# Fitting a nanobody to a transglycosylase surface

A site built from both helices and loops asks a binder to do two kinds of chemistry at once. On this transglycosylase SLT domain-containing protein from Acetobacteraceae, leucines, prolines and aromatic rings lie near acidic side chains and exposed backbone. Covering the greasy groups releases water, but covering the polar ones costs hydrogen bonds unless the binder supplies replacements.

The binder here is a 120-residue nanobody. All structures and changes in binding are computed, and none is measured.

Target sequence: MAVAYASCMIFVASLYHLPPRVLPAILGVENGRNGMVRHNSNGTDDLGVMQVNTLWLGPIAQFTHATPQSVYRNLLTEPCYNISAAGAIMRLYLNESHGDLMRAVGNYHSHTIALNLAYQQRVLGAARLLFQNGGH

Starting nanobody: QVQLVESGGALVQPGGSLRLSCAASGRTFSDLLMRWYRQAPGKEREWVANIYPMSDFAFYEDSVKGRFTISRDDARNTVYLQMNSLKPEDTAVYYCAATLFVNGGYIDYWGQGTQVTVSS

A model of the two together, with the target as the first chain:
């Protein structure tokens, strides 16, 4: 499978000091696309290419001096904006986990241990399919 | 901590209107994602509407679009649900919820609920 949004993902990975395979592997699991909305039972949405959750609207709006409306629109309709948000989230989770990459990857999905571990395995599987033995 | 107290639930005729209120205390209200849920007898609790912090940016479950309006008054630390054109299927206990985003996750707070009954 070709790596979608490769230029953007390379730039974002460099910007946030992420291993270059992380964001493509997450995309493979999330199976998101530009304009995609997944409604969650708690009234939040997962938006766009990387399925960024709308709980991040407040923090992103505050950080970027924007409104929640414009952040929602950009996450939904601007692929590289969406991927940049996911990269920032991953950097925060890497910092939280003190550099434990796979724990941070699992936290992208859930801080619940069982769900975190299951998500890690799905991301590792996606990385293997994309990169032939490069799924760390 | 956030404490939430709903009010305004009542018995109304079909086609009537109600305004529910939810007073929040304990934390800066302007930081909270405010939500309404409802639970009809014998059914699972379902999301109704949310309004994002510091804004009029709101979303609605499909069955209430055009009839219900969520709003917030940050000066009074209160969120409202204006319910118009009420139908018997809107009968439920309505719950206010608040979500605080914290680094690495979020915390949900729930009110005790207020009963809305739509009956002829």
């Amino acid at each position: 499978m070709a790596v979608a949004y490769a230029s953007c993902m390379i730039f974002v990975a460099s910007l946030y000091h992420l291993p270059p395979r992380v964001l493509p592997a997450i995309l493979g699991v999330e199976n998101g696309r530009n304009g995609m909305v997944r409604h969650n039972s708690n009234g939040t949405d997962d938006l766009g290419v990387m399925q960024v959750n709308t709980l991040w609207l407040g923090p992103i709006a505050q950080f970027t001096h924007a409104t929640p409306q414009s952040v929602y629109r950009n996450l939904l309709t601007e692929p590289c904006y969406n991927i940049s948000a996911a990269g920032a989230i991953m950097r925060l989770y890497l910092n939280e986990s003190h550099g434990d990459l796979m724990r941070a990857v699992g936290n992208y999905h859930s801080h619940t241990i069982a769900l975190n571990l299951a998500y890690q395995q799905r991301v590792l599987g996606a990385a293997r399919l994309l990169f032939q033995n490069g799924g760390h | 901590q956030v404490q939430l107290v709903e009010s305004g639930g009542a018995l109304v005729q079909p086609g009537g209107s109600l305004r529910l209120s939810c007073a929040a205390s304990g934390r800066t209200f302007s930081d909270l994602l405010m939500r309404w849920y409802r639970q009809a007898p014998g059914k699972e609790r379902e999301w109704v509407a949310n309004i994002y912090p510091m804004s009029d940016f709101a979303f609605y479950e499909d069955s209430v679009k055009g009839r219900f309006t969520i709003s917030r008054d940050d000066a009074r630390n209160t969120v409202y649900l204006q319910m118009n054109s009420l139908k018997p299927e809107d009968t439920a206990v309505y719950y206010c919820a608040a979500t605080l985003f914290v680094n690495g996750g979020y915390i949900d707070y729930w009110g005790q609920g207020t009963q809305v009954t739509v009956s002829s």

Each candidate is compared with the parent sequence, meaning the best design up to that point. Residues are numbered sequentially along each chain, without an antibody numbering scheme.

## CDR3 beside the target's Glu96 and His111

The predicted outcome of N103G/G105R is a large gain in binding. In the binder's CDR3, Gly105 has no steady partner, whereas Arg105 rests against the target's His111. Binder residue 103 stays peripheral, grazing target Glu96 as asparagine and both Leu92 and Glu96 as glycine. Elsewhere, binder Asp56 gains a hydrogen bond to target Gln69, and binder Thr99 leaves target Leu55.

Arginine may add useful surface while glycine lets the loop bend, but the substitutions arrive together and neither can take the credit alone. Both enter the parent sequence.

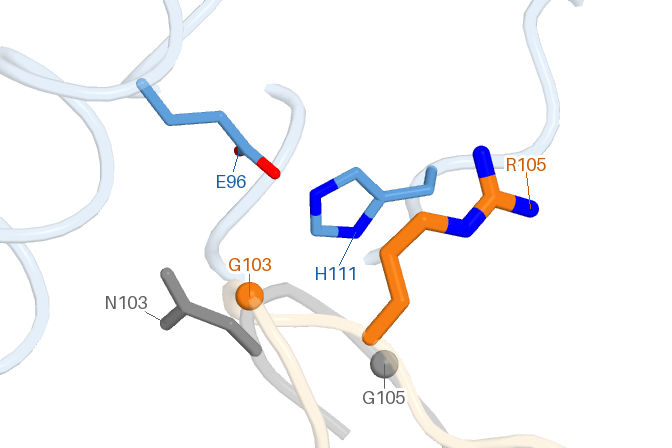
N103G/G105R beside target Glu96 and His111, with old side chains in gray, new ones in orange and target residues in blue. Here and below, any dashes link polar atoms that lie close in one sampled model; only those that persist from model to model count as bonds in the text.

## Around the target's Asn42 to Asp45

Next comes F59Q, and the computed verdict is a gain. In CDR2, the binder's Phe59 lies against target Tyr72, while Gln59 instead hydrogen-bonds to target Asp45. Binder Gly104 loses a backbone hydrogen bond to target Tyr93, and binder Tyr106 comes off target Leu55. Giving the acid a polar partner appears to be worth the exchange, and Gln59 is carried forward.

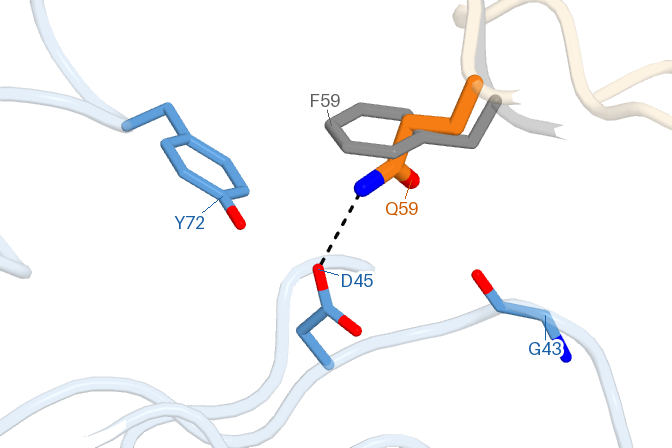
F59Q with the target's Gly43, Asp45 and Tyr72.

Carrying R35G, the binder is expected to bind about as well as the parent sequence. Arg35 in CDR1 hydrogen-bonds to the backbone of target Asn42, and glycine makes no lasting contact. The binder's framework Tyr37 gains packing against that same asparagine, which may offset the loss. The parent sequence stays as it is.

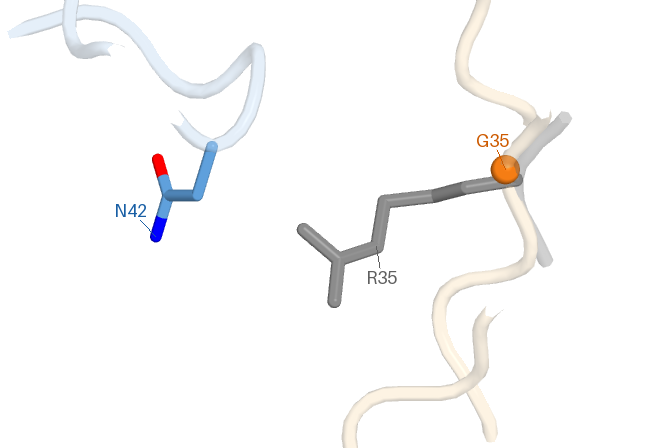
R35G next to the target's Asn42.

The modelled outcome of N50Y is a large loss of binding. The binder's Asn50, in CDR2, hydrogen-bonds to the backbone of target Gly43. Tyrosine keeps that bond, presses against target Gly43 and Thr44, and adds a hydrogen bond to target Thr54. Binder Tyr52 also reaches target Pro68, although binder Arg35 loses its bond to target Asn42.

These richer contacts do not explain the result. One possibility is that the ring crowds a space better suited to a small amide, which the parent sequence retains.

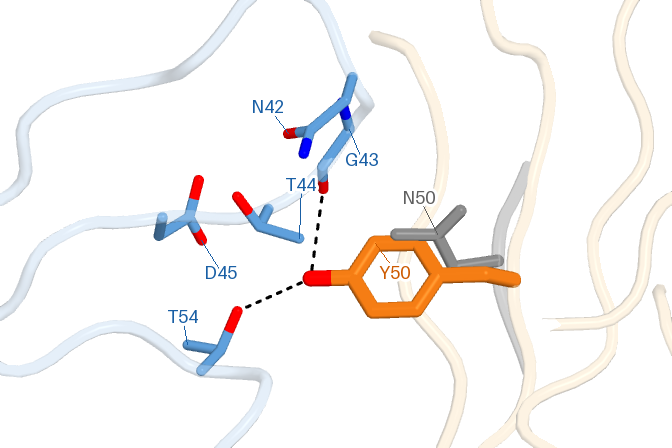
N50Y among target Asn42, Gly43, Thr44, Asp45 and Thr54.

## Aromatic rings on the target's helices

For F101W, the predicted verdict is a loss. Phe101 in CDR3 spans the target's Leu55, Trp56 and Pro59, but tryptophan contacts only Trp56 and Pro59. New packing by binder Tyr52 on target Pro68 and binder Tyr106 on target Leu55 does not make up the difference. The larger ring probably matches the shape of this hydrophobic patch less well.

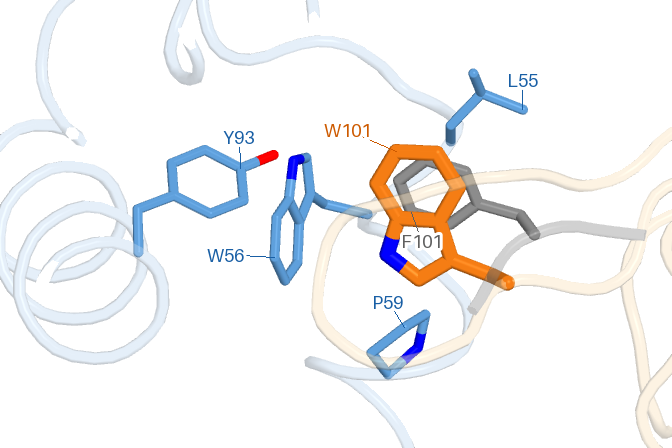
F101W with target Leu55, Trp56, Pro59 and Tyr93.

With F57V, the binder is predicted to bind far worse than the parent sequence. Phe57 in CDR2 nestles against target Leu57, Gln69 and Tyr72. Valine touches target Pro68 and Gln69 but gives up the leucine and tyrosine. Both side chains are hydrophobic, so the ring's reach and flat face are the likely difference. The binder keeps both Phe57 and Phe101.

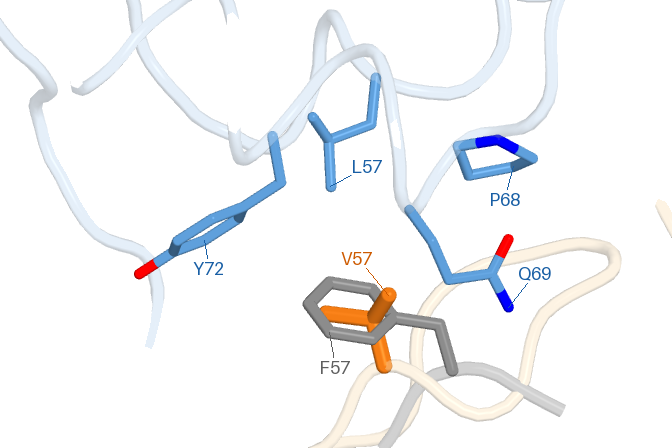
F57V facing target Leu57, Pro68, Gln69 and Tyr72.

## Opposite the target's Asp45

The computed outcome of Q59R is no real change in binding. The hydrogen bond from binder Gln59 to target Asp45 becomes a salt bridge with arginine. Charged groups pay a high price to shed water, which may cancel the added attraction. Glutamine stays.

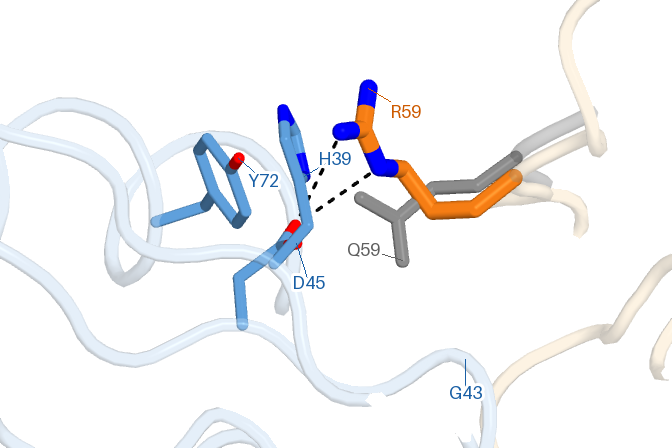
Q59R near target His39, Gly43, Asp45 and Tyr72.

The modelled verdict on Q59L is a loss. Leucine's side chain cannot hydrogen-bond, and it only skims target Asp45 and Tyr72. Other contacts shift as well: binder Tyr52 meets target Pro68, binder Pro53 meets target Gly58, and binder Tyr106 bonds to the backbone of target Leu55, which binder Phe101 no longer touches.

Glutamine and arginine both engage the acid, while phenylalanine and leucine do not and rank below glutamine. This suggests that the position favors a hydrogen-bond donor, and Gln59 remains.

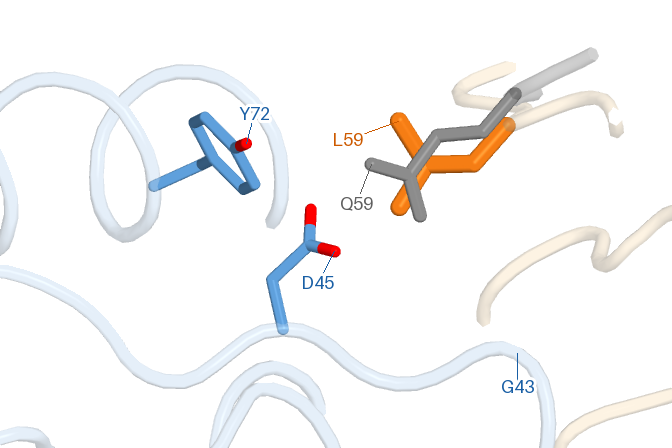
Q59L alongside target Gly43, Asp45 and Tyr72.

## CDR2 near the target's Pro68

Carrying S55F, the binder is expected to bind far worse than the parent sequence. Its small Ser55 sits against target Pro68. With phenylalanine, the complex cannot be modelled reliably, so there are no new contacts to interpret. The ring may simply lack room, and the substitution is dropped.

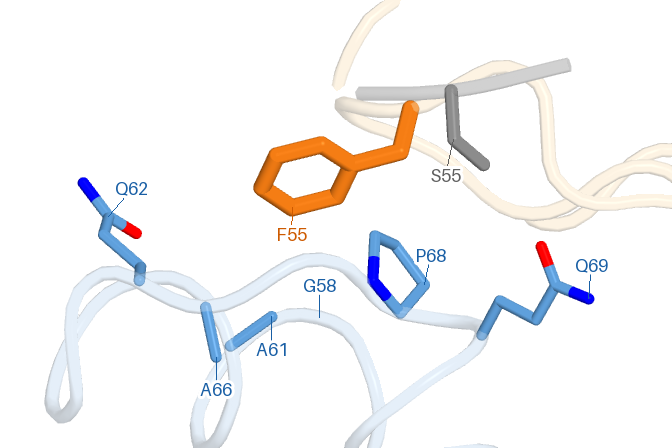
S55F with target Gly58, Ala61, Gln62, Ala66, Pro68 and Gln69.

The predicted outcome of F57P is a large loss of binding. This candidate has no dependable placement on the target. Proline removes the binder ring that covers target Leu57, Gln69 and Tyr72, and its constrained backbone may also distort CDR2. Together with the valine result, this points to a need for the broad surface of Phe57, which stays.

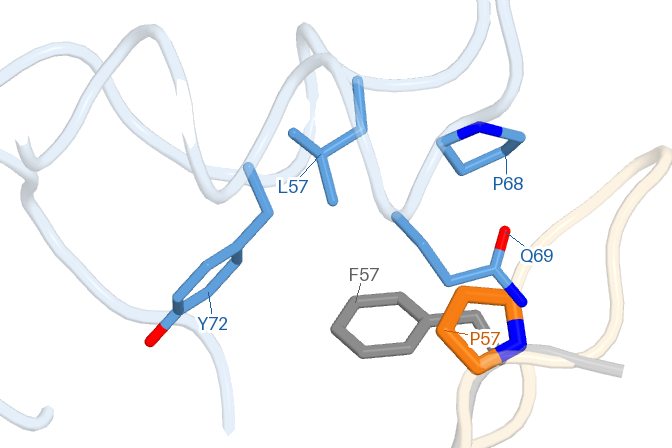
F57P laid onto the parent sequence's pose, with target Leu57, Pro68, Gln69 and Tyr72.

## Polar contacts in CDR2 and CDR3

For N50F/R105E, the computed verdict is a large loss. In the parent sequence, binder Asn50 bonds to the backbone of target Gly43, while binder Arg105 leans on target His111 and now also forms a salt bridge with target Glu96. The candidate's binding geometry is uncertain. Phenylalanine brings bulk without a hydrogen-bonding group, and glutamate would put a negative charge near another. Either could hurt, and neither is kept.

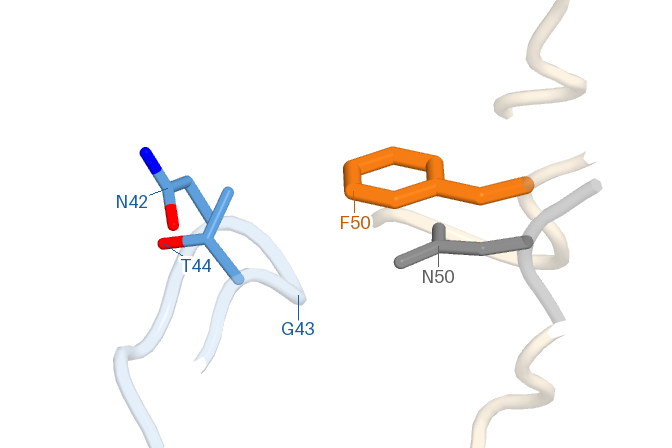
The N50F substitution beside target Asn42, Gly43 and Thr44.

With Y52L/R105S, the binder is predicted to bind far worse than the parent sequence. Binder Tyr52 hydrogen-bonds to target Thr54 and lies against both Thr54 and Leu57. Leucine lacks its hydroxyl and ring, while serine lacks the charge and length that binder Arg105 offers target Glu96 and His111. No trustworthy arrangement of the complex emerges, and the loss cannot be assigned to one substitution. Both are set aside.

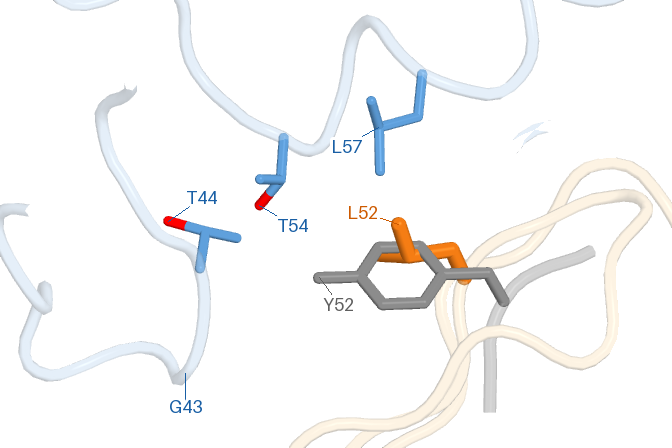
The Y52L substitution beside target Gly43, Thr44, Thr54 and Leu57.

## The target's Leu55, Trp56 and Pro59 patch

The modelled outcome of F101R is a loss of binding. Like tryptophan, arginine keeps contact with target Trp56 and Pro59 but misses Leu55, which the binder's Leu33 and Thr99 now touch. Target Glu96 gains a hydrogen bond from the backbone of binder Gly104 and loses its salt bridge with binder Arg105. Arginine's carbon chain may partly stand in for the ring, but its charged tip seems ill suited to a greasy patch.

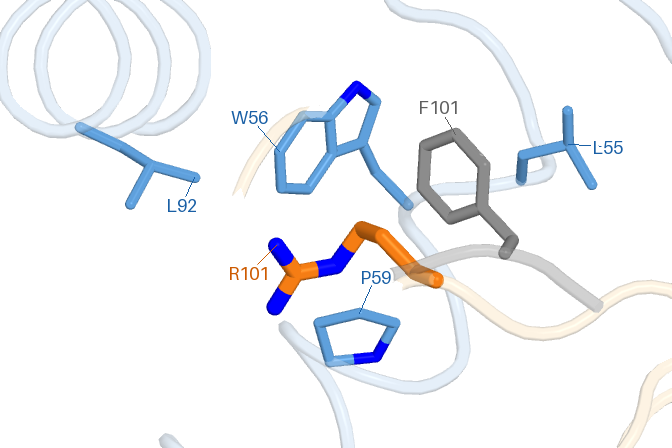
F101R with target Leu55, Trp56, Pro59 and Leu92.

On F101G, the predicted verdict is a large loss. Glycine just brushes target Leu55 and leaves Trp56 and Pro59 without the ring. Binder Tyr106 picks up contact with target Leu55, but binder Tyr37 and Trp47 lose their respective hydrogen bond and packing with target Asn42, and the salt bridge to target Glu96 disappears. Such widespread changes suggest that Phe101 helps seat the whole nanobody, and it remains in the parent sequence.

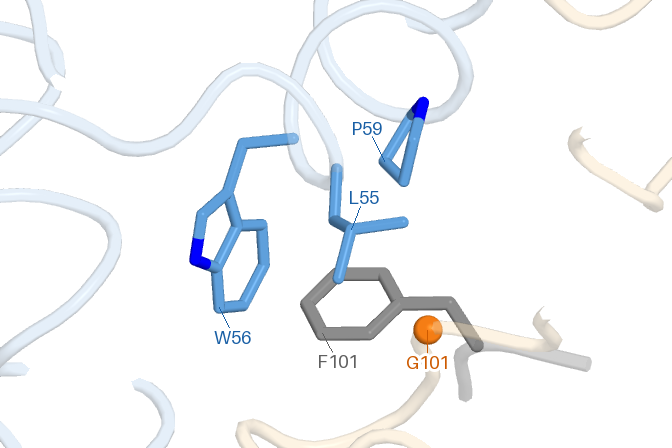
F101G opposite target Leu55, Trp56 and Pro59.

## CDR1 and the target's Asn42

Carrying R35N, the binder is expected to bind better than the parent sequence. Binder Arg35 gives up its hydrogen bond to the backbone of target Asn42, and Asn35 makes only glancing contact there, so the contacts do not account for the gain. Since glycine is neutral here, removing arginine seems insufficient on its own. A compact polar side chain may support the local structure better than either. Asn35 is carried forward.

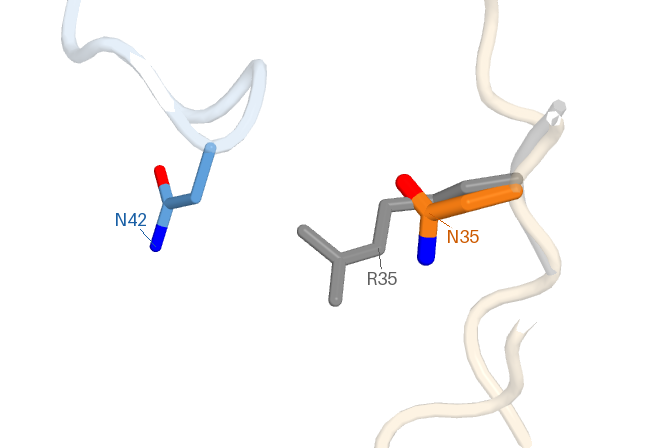
R35N next to the target's Asn42.

## What this target asks of a binder

The best design overall carries R35N/F59Q/N103G/G105R. It is predicted to bind far better than the starting nanobody, and its interface is modelled with confidence.

Its sequence: QVQLVESGGALVQPGGSLRLSCAASGRTFSDLLMNWYRQAPGKEREWVANIYPMSDFAQYEDSVKGRFTISRDDARNTVYLQMNSLKPEDTAVYYCAATLFVGGRYIDYWGQGTQVTVSS

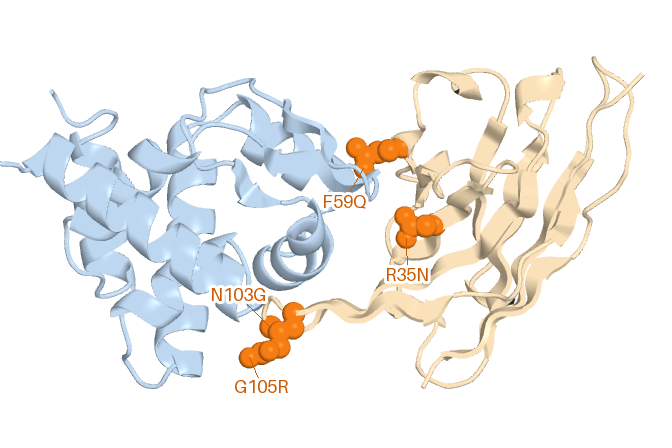
The whole complex, with the target in pale blue, the binder in pale orange and side chains that differ from the start as orange spheres.

The predictions favor phenylalanine at binder positions 57 and 101. The first covers target Leu57, Pro68, Gln69 and Tyr72, and the second covers target Leu55, Trp56 and Pro59. Every replacement tried at either position lowers predicted binding, including the larger tryptophan at 101.

Around those rings, the models favor well-matched polar groups: a compact Asn50 for the backbone of target Gly43, and a donor such as glutamine or arginine at binder position 59 for target Asp45. The favored design also pairs binder Tyr52 with target Thr54, and binder Arg105, accompanied by Gly103, with target Glu96 and His111, although these positions are never varied alone. The framework's Tyr37 and Trp47 hold the target's Asn42 region, where asparagine is preferred at binder position 35.

The predictions argue against bulky rings at binder positions 50 and 55, hydrophobic side chains opposite the target's Asp45, and trimming away the phenylalanines that cover its helices.